# Substitutions in a minibinder against phosphatidylglycerophosphatase A

Target, phosphatidylglycerophosphatase A from the Telluria group: MEFKLQLHRSLAVLSQRGLPRHRYEPPLFRLLWKIGIQVPPPHYMGFAKVAVCFGAWFSVFWGSLMWLLMWSRLGRGLADDALAATVAGACFGLLMAWFYERDRRKFSLPAWESFGRG

Starting binder, 93 residues: PFEMPLKALKALLKAVEKALKEAEESEHDHSYERRMLRAIRKQLKIAIRQTEILDELAKRAGSPGEVAELVRIHDVLSAPNWITIMMIIHLGP

Backbone model:
């Protein structure tokens, strides 16, 4: 209950500022909220948390697809596969964190905790 | 040797092209979705070309070790493309 209200308030501010809905409600976060994980939208997360969240997701998603389609047939070690997935995920996560940090600064967004204070 | 990844990519391209055609036929304002789908289509065409080049080079390889090195090079060159696709999906065109 309280989280859903806080989330609703935070998304309303993002909508009011003119941000596109898919950017403040990305598919990854919509899934996280659907399964009950209580995280703020990425615009209200710090740089490091955004980087880890998106980086980990990309590592798992892209790495799994590449392993299934290409890497498993080549006899490469799992360590080499994990390294490639981790590097790619780190790049994605850092880029996503940079873009959300830019949005956060551009629109002067309030702190996530401010939406929960009653 | 990489016919399965090519088939998967071409099927995905067909799905994106179908979605784009449906968006273009709509009378509603779908300009955002059309721009996103066009950008994704462009990236998918690049990914298909990269995979075709990998497949051609792998056919000329003299050993399984050479194929593994070609795939490693392909990973490095193709990862930015997939990063770009995911950024388009999450951030917009």

The site was largely hydrophobic and helical. Binder helix 3 ran from target W71 and R76, past W62, F58 and F92, to M96 and F99. Helix 1 sat against target L69, M70 and R73, while helix 2 reached target H22 and M70.

All structures and binding outcomes here were computed, and none has been measured. Each trial was compared with the baseline, meaning the best design up to that point.

## The C-terminal end of helix 3

Trial 1 was H90Y, and neither the variant nor the baseline was predicted to bind better. Binder H90 lay among target P26, P27, F54, W57 and M96. Tyrosine kept these neighbours and added L28 and F92, so the pocket apparently accepted a larger ring without rewarding it.

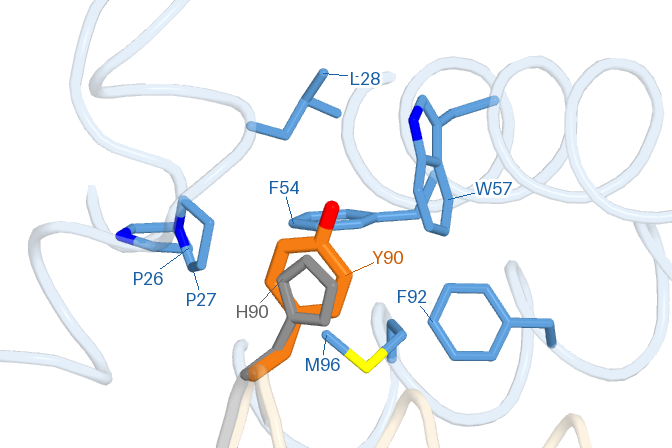
H90Y beside target P26, P27, F54, W57 and M96, with the old side chain gray, the new one orange and target residues blue. Throughout, dashed lines are the polar contacts of just the one model drawn; the description keeps to bonds found in a majority of the models.

In trial 2, I89L was expected to leave affinity intact. Isoleucine only grazed target P27, and leucine brushed P27 and H22. Such a marginal contact probably gave the target little way to distinguish the isomers.

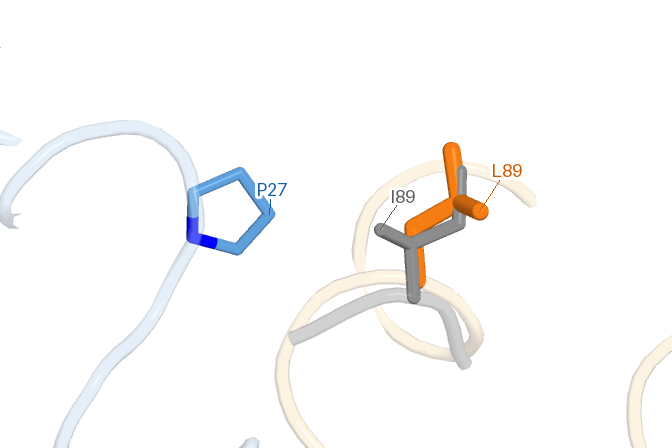
I89L with target P27.

Relative to the baseline, L91M in trial 3 gave an equivalent predicted binder. Both residues packed against target M96, F99 and Y100 and hydrogen-bonded to R23 through the backbone. Methionine also packed against R23, and binder M87 gained target M96, but binder H90 lost target P26 and P27, perhaps an even trade.

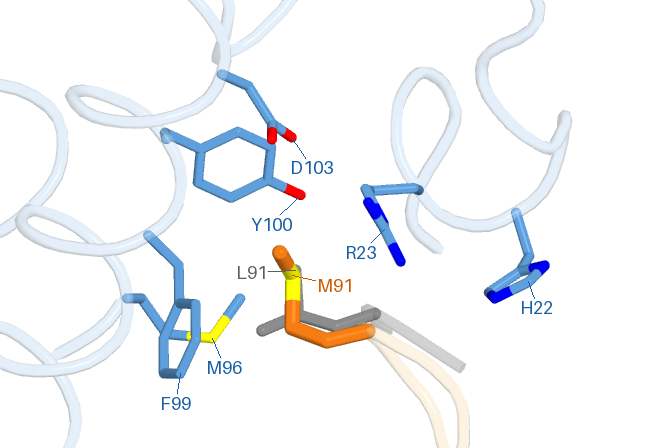
L91M with target R23, M96, F99 and Y100.

## Around target W71, M70 and H22

Trial 4, D75E, finished level with the baseline in predicted binding. Like aspartate, glutamate packed against target W71, hydrogen-bonded to it and formed a salt bridge with R76. The carboxylate seemed to matter more than the length of its linker.

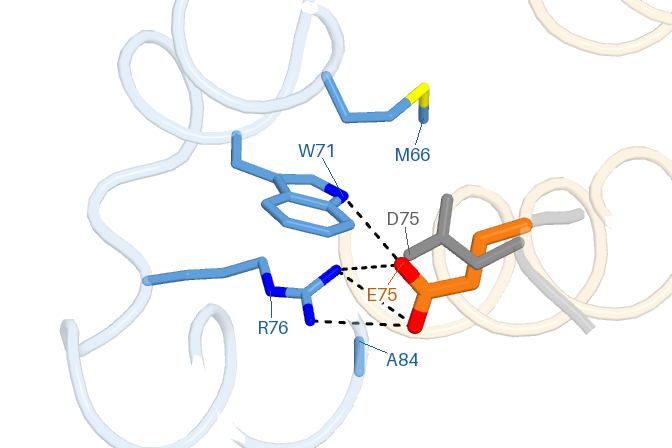
D75E with target W71 and R76.

In trial 5, T51S was expected to raise affinity, and it became the baseline. Threonine on helix 2 had only skimmed target M70, and serine made no consistent target contact. The gains appeared on helix 3, where binder S78 hydrogen-bonded to target W62 and binder W82 picked up target F58 and F61. Removing a methyl group may have let that helix settle closer.

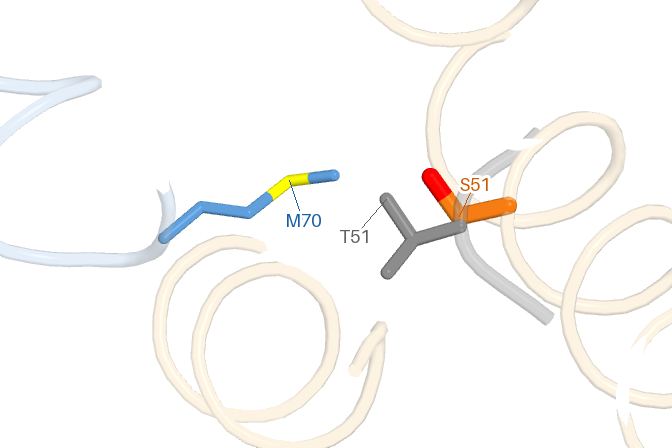
T51S with target M70.

Against this T51S baseline, Y32R in trial 6 made a comparable predicted binder and was not kept. Tyrosine lay against target P20 and H22, whereas arginine kept only H22. A new backbone hydrogen bond from binder P1 to target R73 brought no evident net gain.

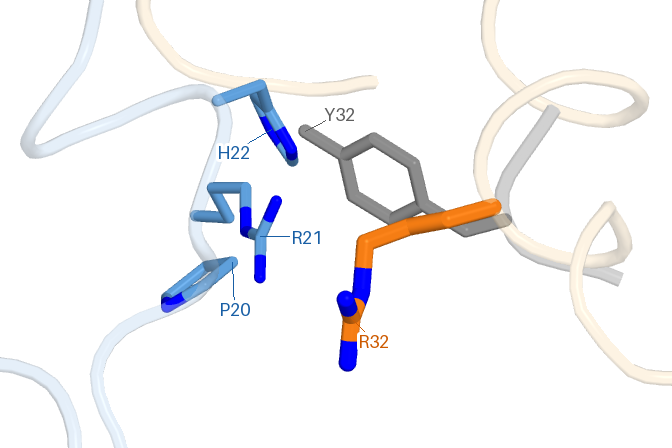
Y32R with target P20, R21 and H22.

## Helices 1 and 3 along the hydrophobic face

Trial 7 tested A8V, and the prediction favored neither design. Alanine and valine both rested on target L69, so the extra bulk found no new partner.

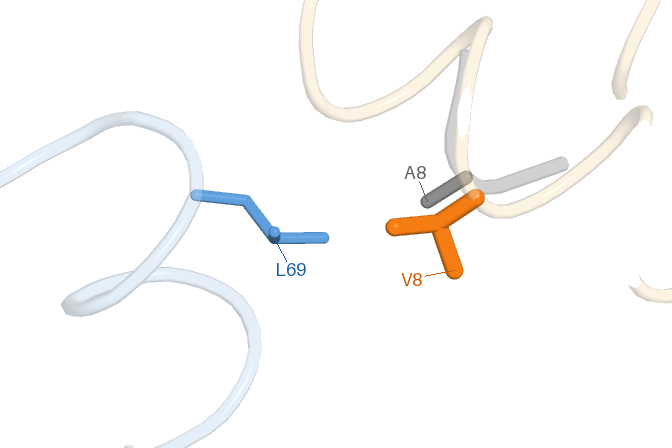
A8V with target L69.

In trial 8, A79E was expected to lower affinity. Alanine packed against target W62. Glutamate kept that contact, reached target A88 and hydrogen-bonded to its backbone. Pushing a charge into these nonpolar surroundings probably cost more in lost hydration than the bond repaid.

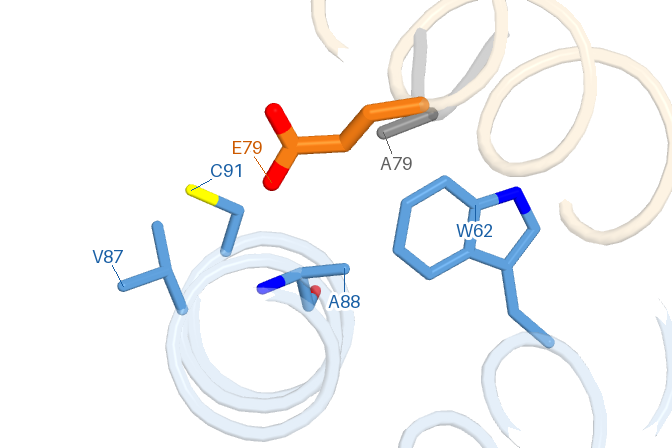
A79E with target W62, V87, A88 and C91.

Compared with the baseline, F2K in trial 9 made a far poorer predicted binder. Phenylalanine had covered target M70, a typical pairing of an aromatic ring with methionine. The lysine variant could not be placed reliably on the target, so its contacts were unknown, although losing that hydrophobic cover was a plausible cause.

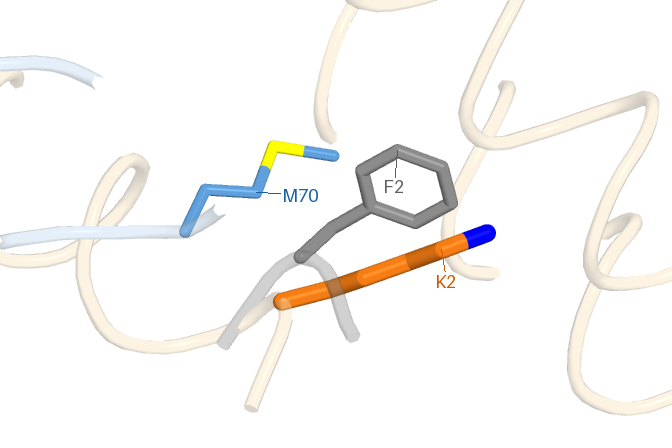
F2K with target M70.

Trial 10 was P80I, and the variant beat the baseline in predicted binding. Neither residue touched the target consistently, so contacts did not explain the gain. Proline lacks the backbone NH used in helical hydrogen bonding, and replacing it may have steadied helix 3. The baseline now carried T51S+P80I.

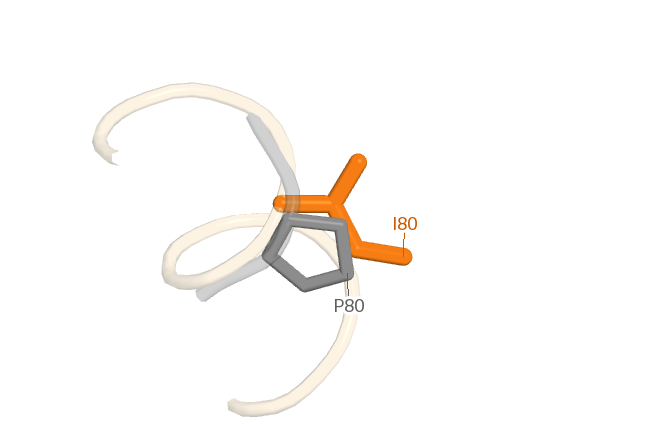
P80I, with no target residue near enough to be drawn.

Trial 11 repeated A8V on this baseline, where it was expected to leave affinity unchanged. Once again, valine simply took over alanine's contact with target L69.

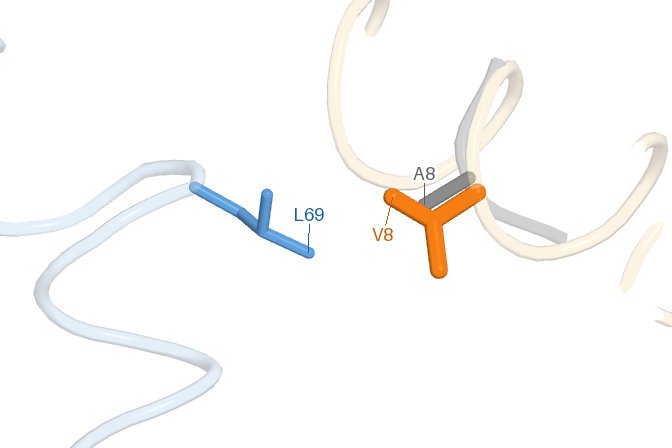
A8V with target L69.

Relative to the baseline, M4P in trial 12 gave an equally good predicted binder. Proline retained methionine's contacts with target L69 and R73, though binder P5 lost target M70. Proline is often tolerated at the start of a helix, which may have applied here.

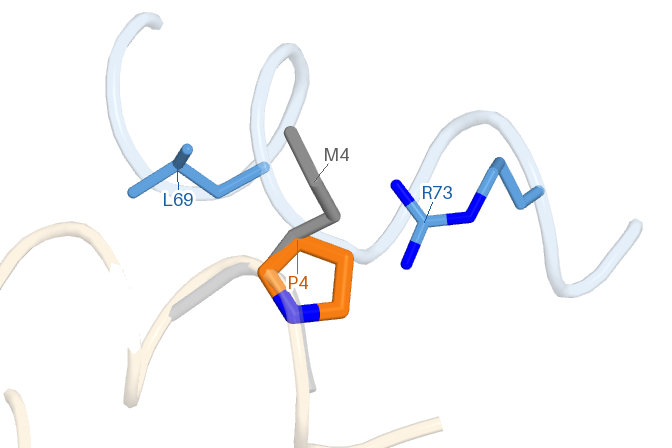
M4P with target L69 and R73.

Trial 13 tried L91V, and neither design came out ahead in predicted binding. The shorter valine gave up target M96 and Y100 but kept F99 and the backbone hydrogen bond to R23. Binder M87 picked up target M96 and binder P1 gained a backbone hydrogen bond to target R73, possibly compensating.

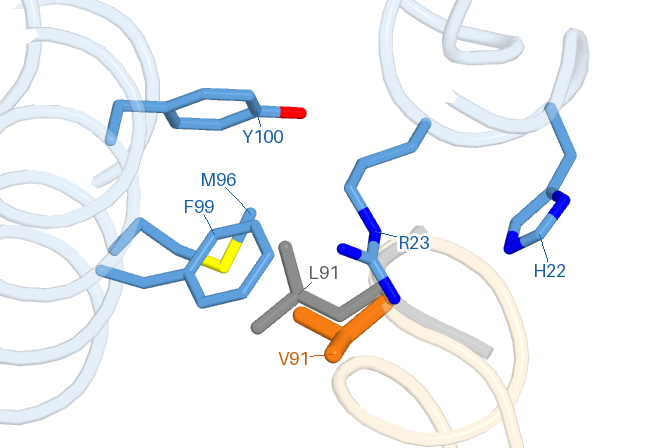
L91V with target R23, M96, F99 and Y100.

## The patch from target L69 to R76

In trial 14, D75K was expected to lower affinity sharply. Lysine still packed against target W71, but lost aspartate's hydrogen bond to it and put a positive charge beside R76, the former salt-bridge partner. It reached target A84 and formed salt bridges with D80 and D81, which evidently did not make up the loss. Together with D75E, this suggested a need for negative charge.

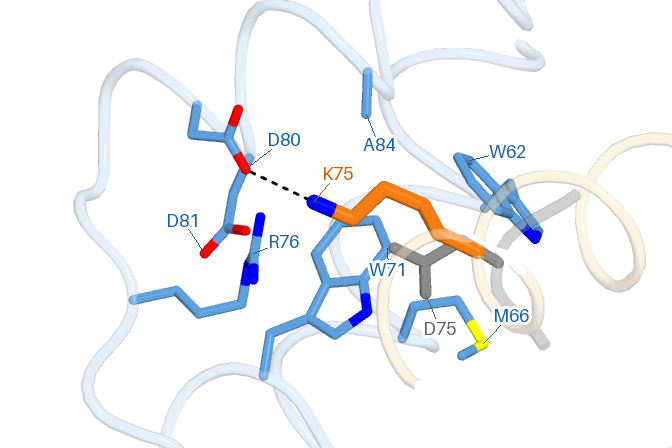
D75K with target W71, R76, D80, D81 and A84.

Against the baseline, M4L in trial 15 made a similar predicted binder. Leucine kept methionine's packing on target L69 and dropped R73, a contact that appeared dispensable.

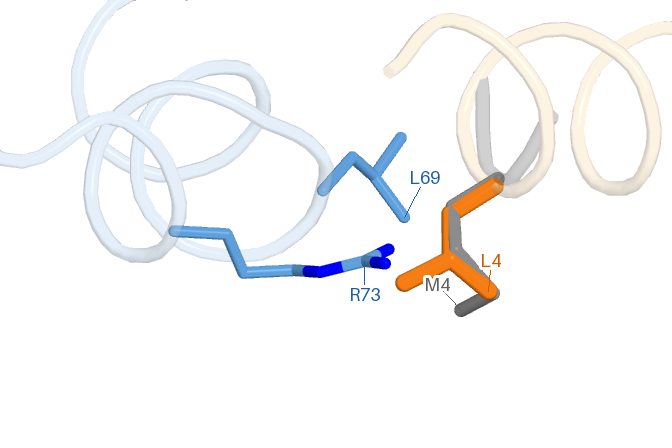
M4L with target L69 and R73.

Trial 16 was H74I, and the baseline was the better predicted binder of the two. Both side chains packed against target M70, but with isoleucine present, binder V71 lost its own contact with that methionine. The branched side chain may have fitted less well than the flat ring, so added hydrophobicity alone was not enough.

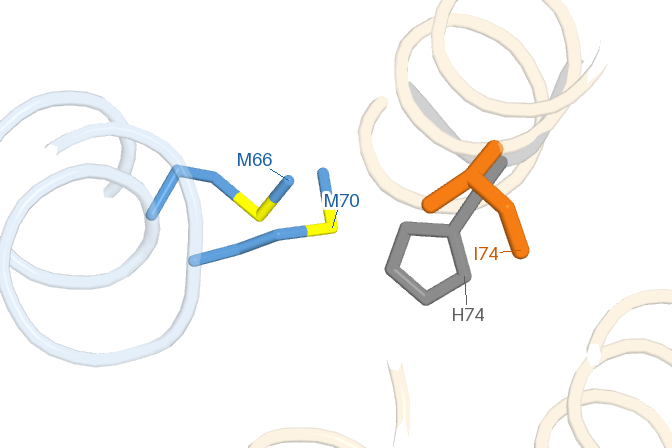
H74I with target M66 and M70.

In trial 17, M4E was expected to preserve affinity. Glutamate lost methionine's contact with target L69 and lay against R73 without forming a salt bridge. With proline, leucine and glutamate all tolerated, binder position 4 looked like a permissive edge of the interface.

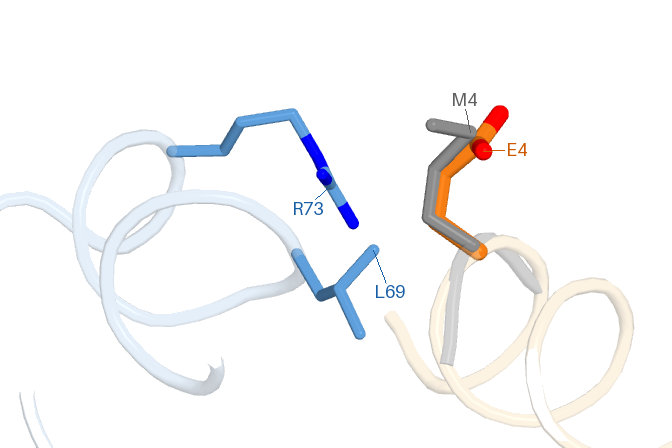
M4E with target L69 and R73.

## Around target H22 and P26

Relative to the T51S+P80I baseline, Y32R in trial 18 made a better predicted binder and was carried forward. Tyrosine had only packed against target H22, while arginine also hydrogen-bonded to it, as did the backbone of binder G92. Meanwhile, binder H90 lost target F54 and W57, and binder L91 lost target Y100.

The same substitution had been neutral in trial 6, when those hydrogen bonds were absent. P80I was the only sequence difference, so it may have helped the binder adopt a pose in which they could form.

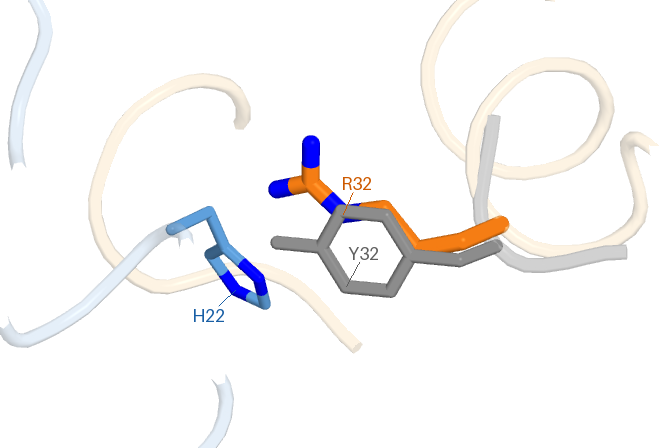
Y32R with target H22.

Trial 19 was H90K, and the baseline was by far the stronger predicted binder. Histidine now touched target P26 and M96. Lysine kept M96, lost P26 and extended among F54, W57 and F92. Since tyrosine had been tolerated among those residues, the likely problem was burying a positive charge in a hydrophobic pocket.

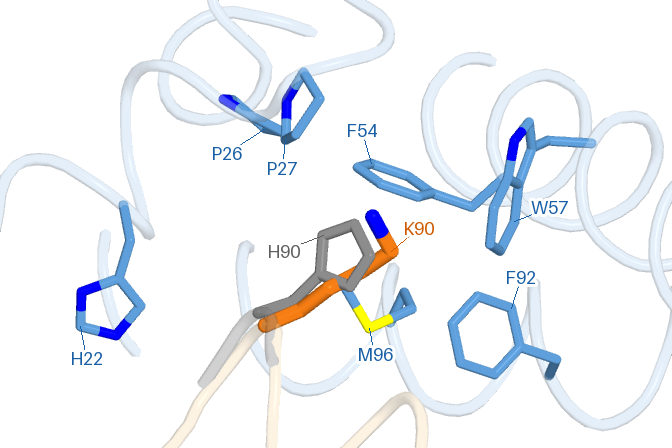
H90K with target P26, F54, W57, F92 and M96.

## What the target wants from a binder

The best design carried Y32R+T51S+P80I. It was predicted to bind far better than the start, and its interface was modelled with confidence.

Final sequence: PFEMPLKALKALLKAVEKALKEAEESEHDHSRERRMLRAIRKQLKIAIRQSEILDELAKRAGSPGEVAELVRIHDVLSAINWITIMMIIHLGP

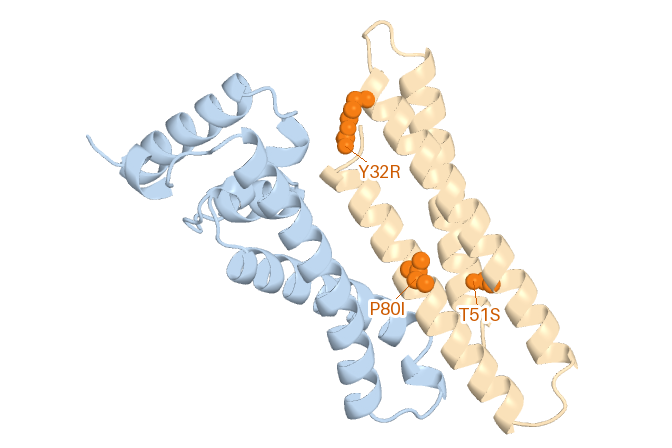
The final complex, with the target pale blue, the binder pale orange and the side chains that differ from the start as orange spheres.

The predictions favored a hydrophobic helix 3 with polar contacts at either end of the site. Binder W82, I83, M86 and M87 covered the aromatic surface around target F58, F61, W62 and F92, and binder S78 hydrogen-bonded to target W62. None of these was substituted, so their importance was inferred from contacts alone.

At one end, the predictions favored an acid at binder position 75, facing target W71 and R76, with F2 and H74 against target M70. At the other, they favored histidine or tyrosine at binder position 90 and, with P80I present, arginine at 32 to hydrogen-bond to target H22. Serine at binder position 51 and isoleucine at 80 seemed to help indirectly, while positions 4, 8, 89 and 91 accepted every replacement tried.

The substitutions to avoid, by these predictions, were those that put charge on hydrophobic surfaces (F2K, A79E and H90K), reversed the charge facing target R76 (D75K) or disturbed the packing around target M70 (H74I).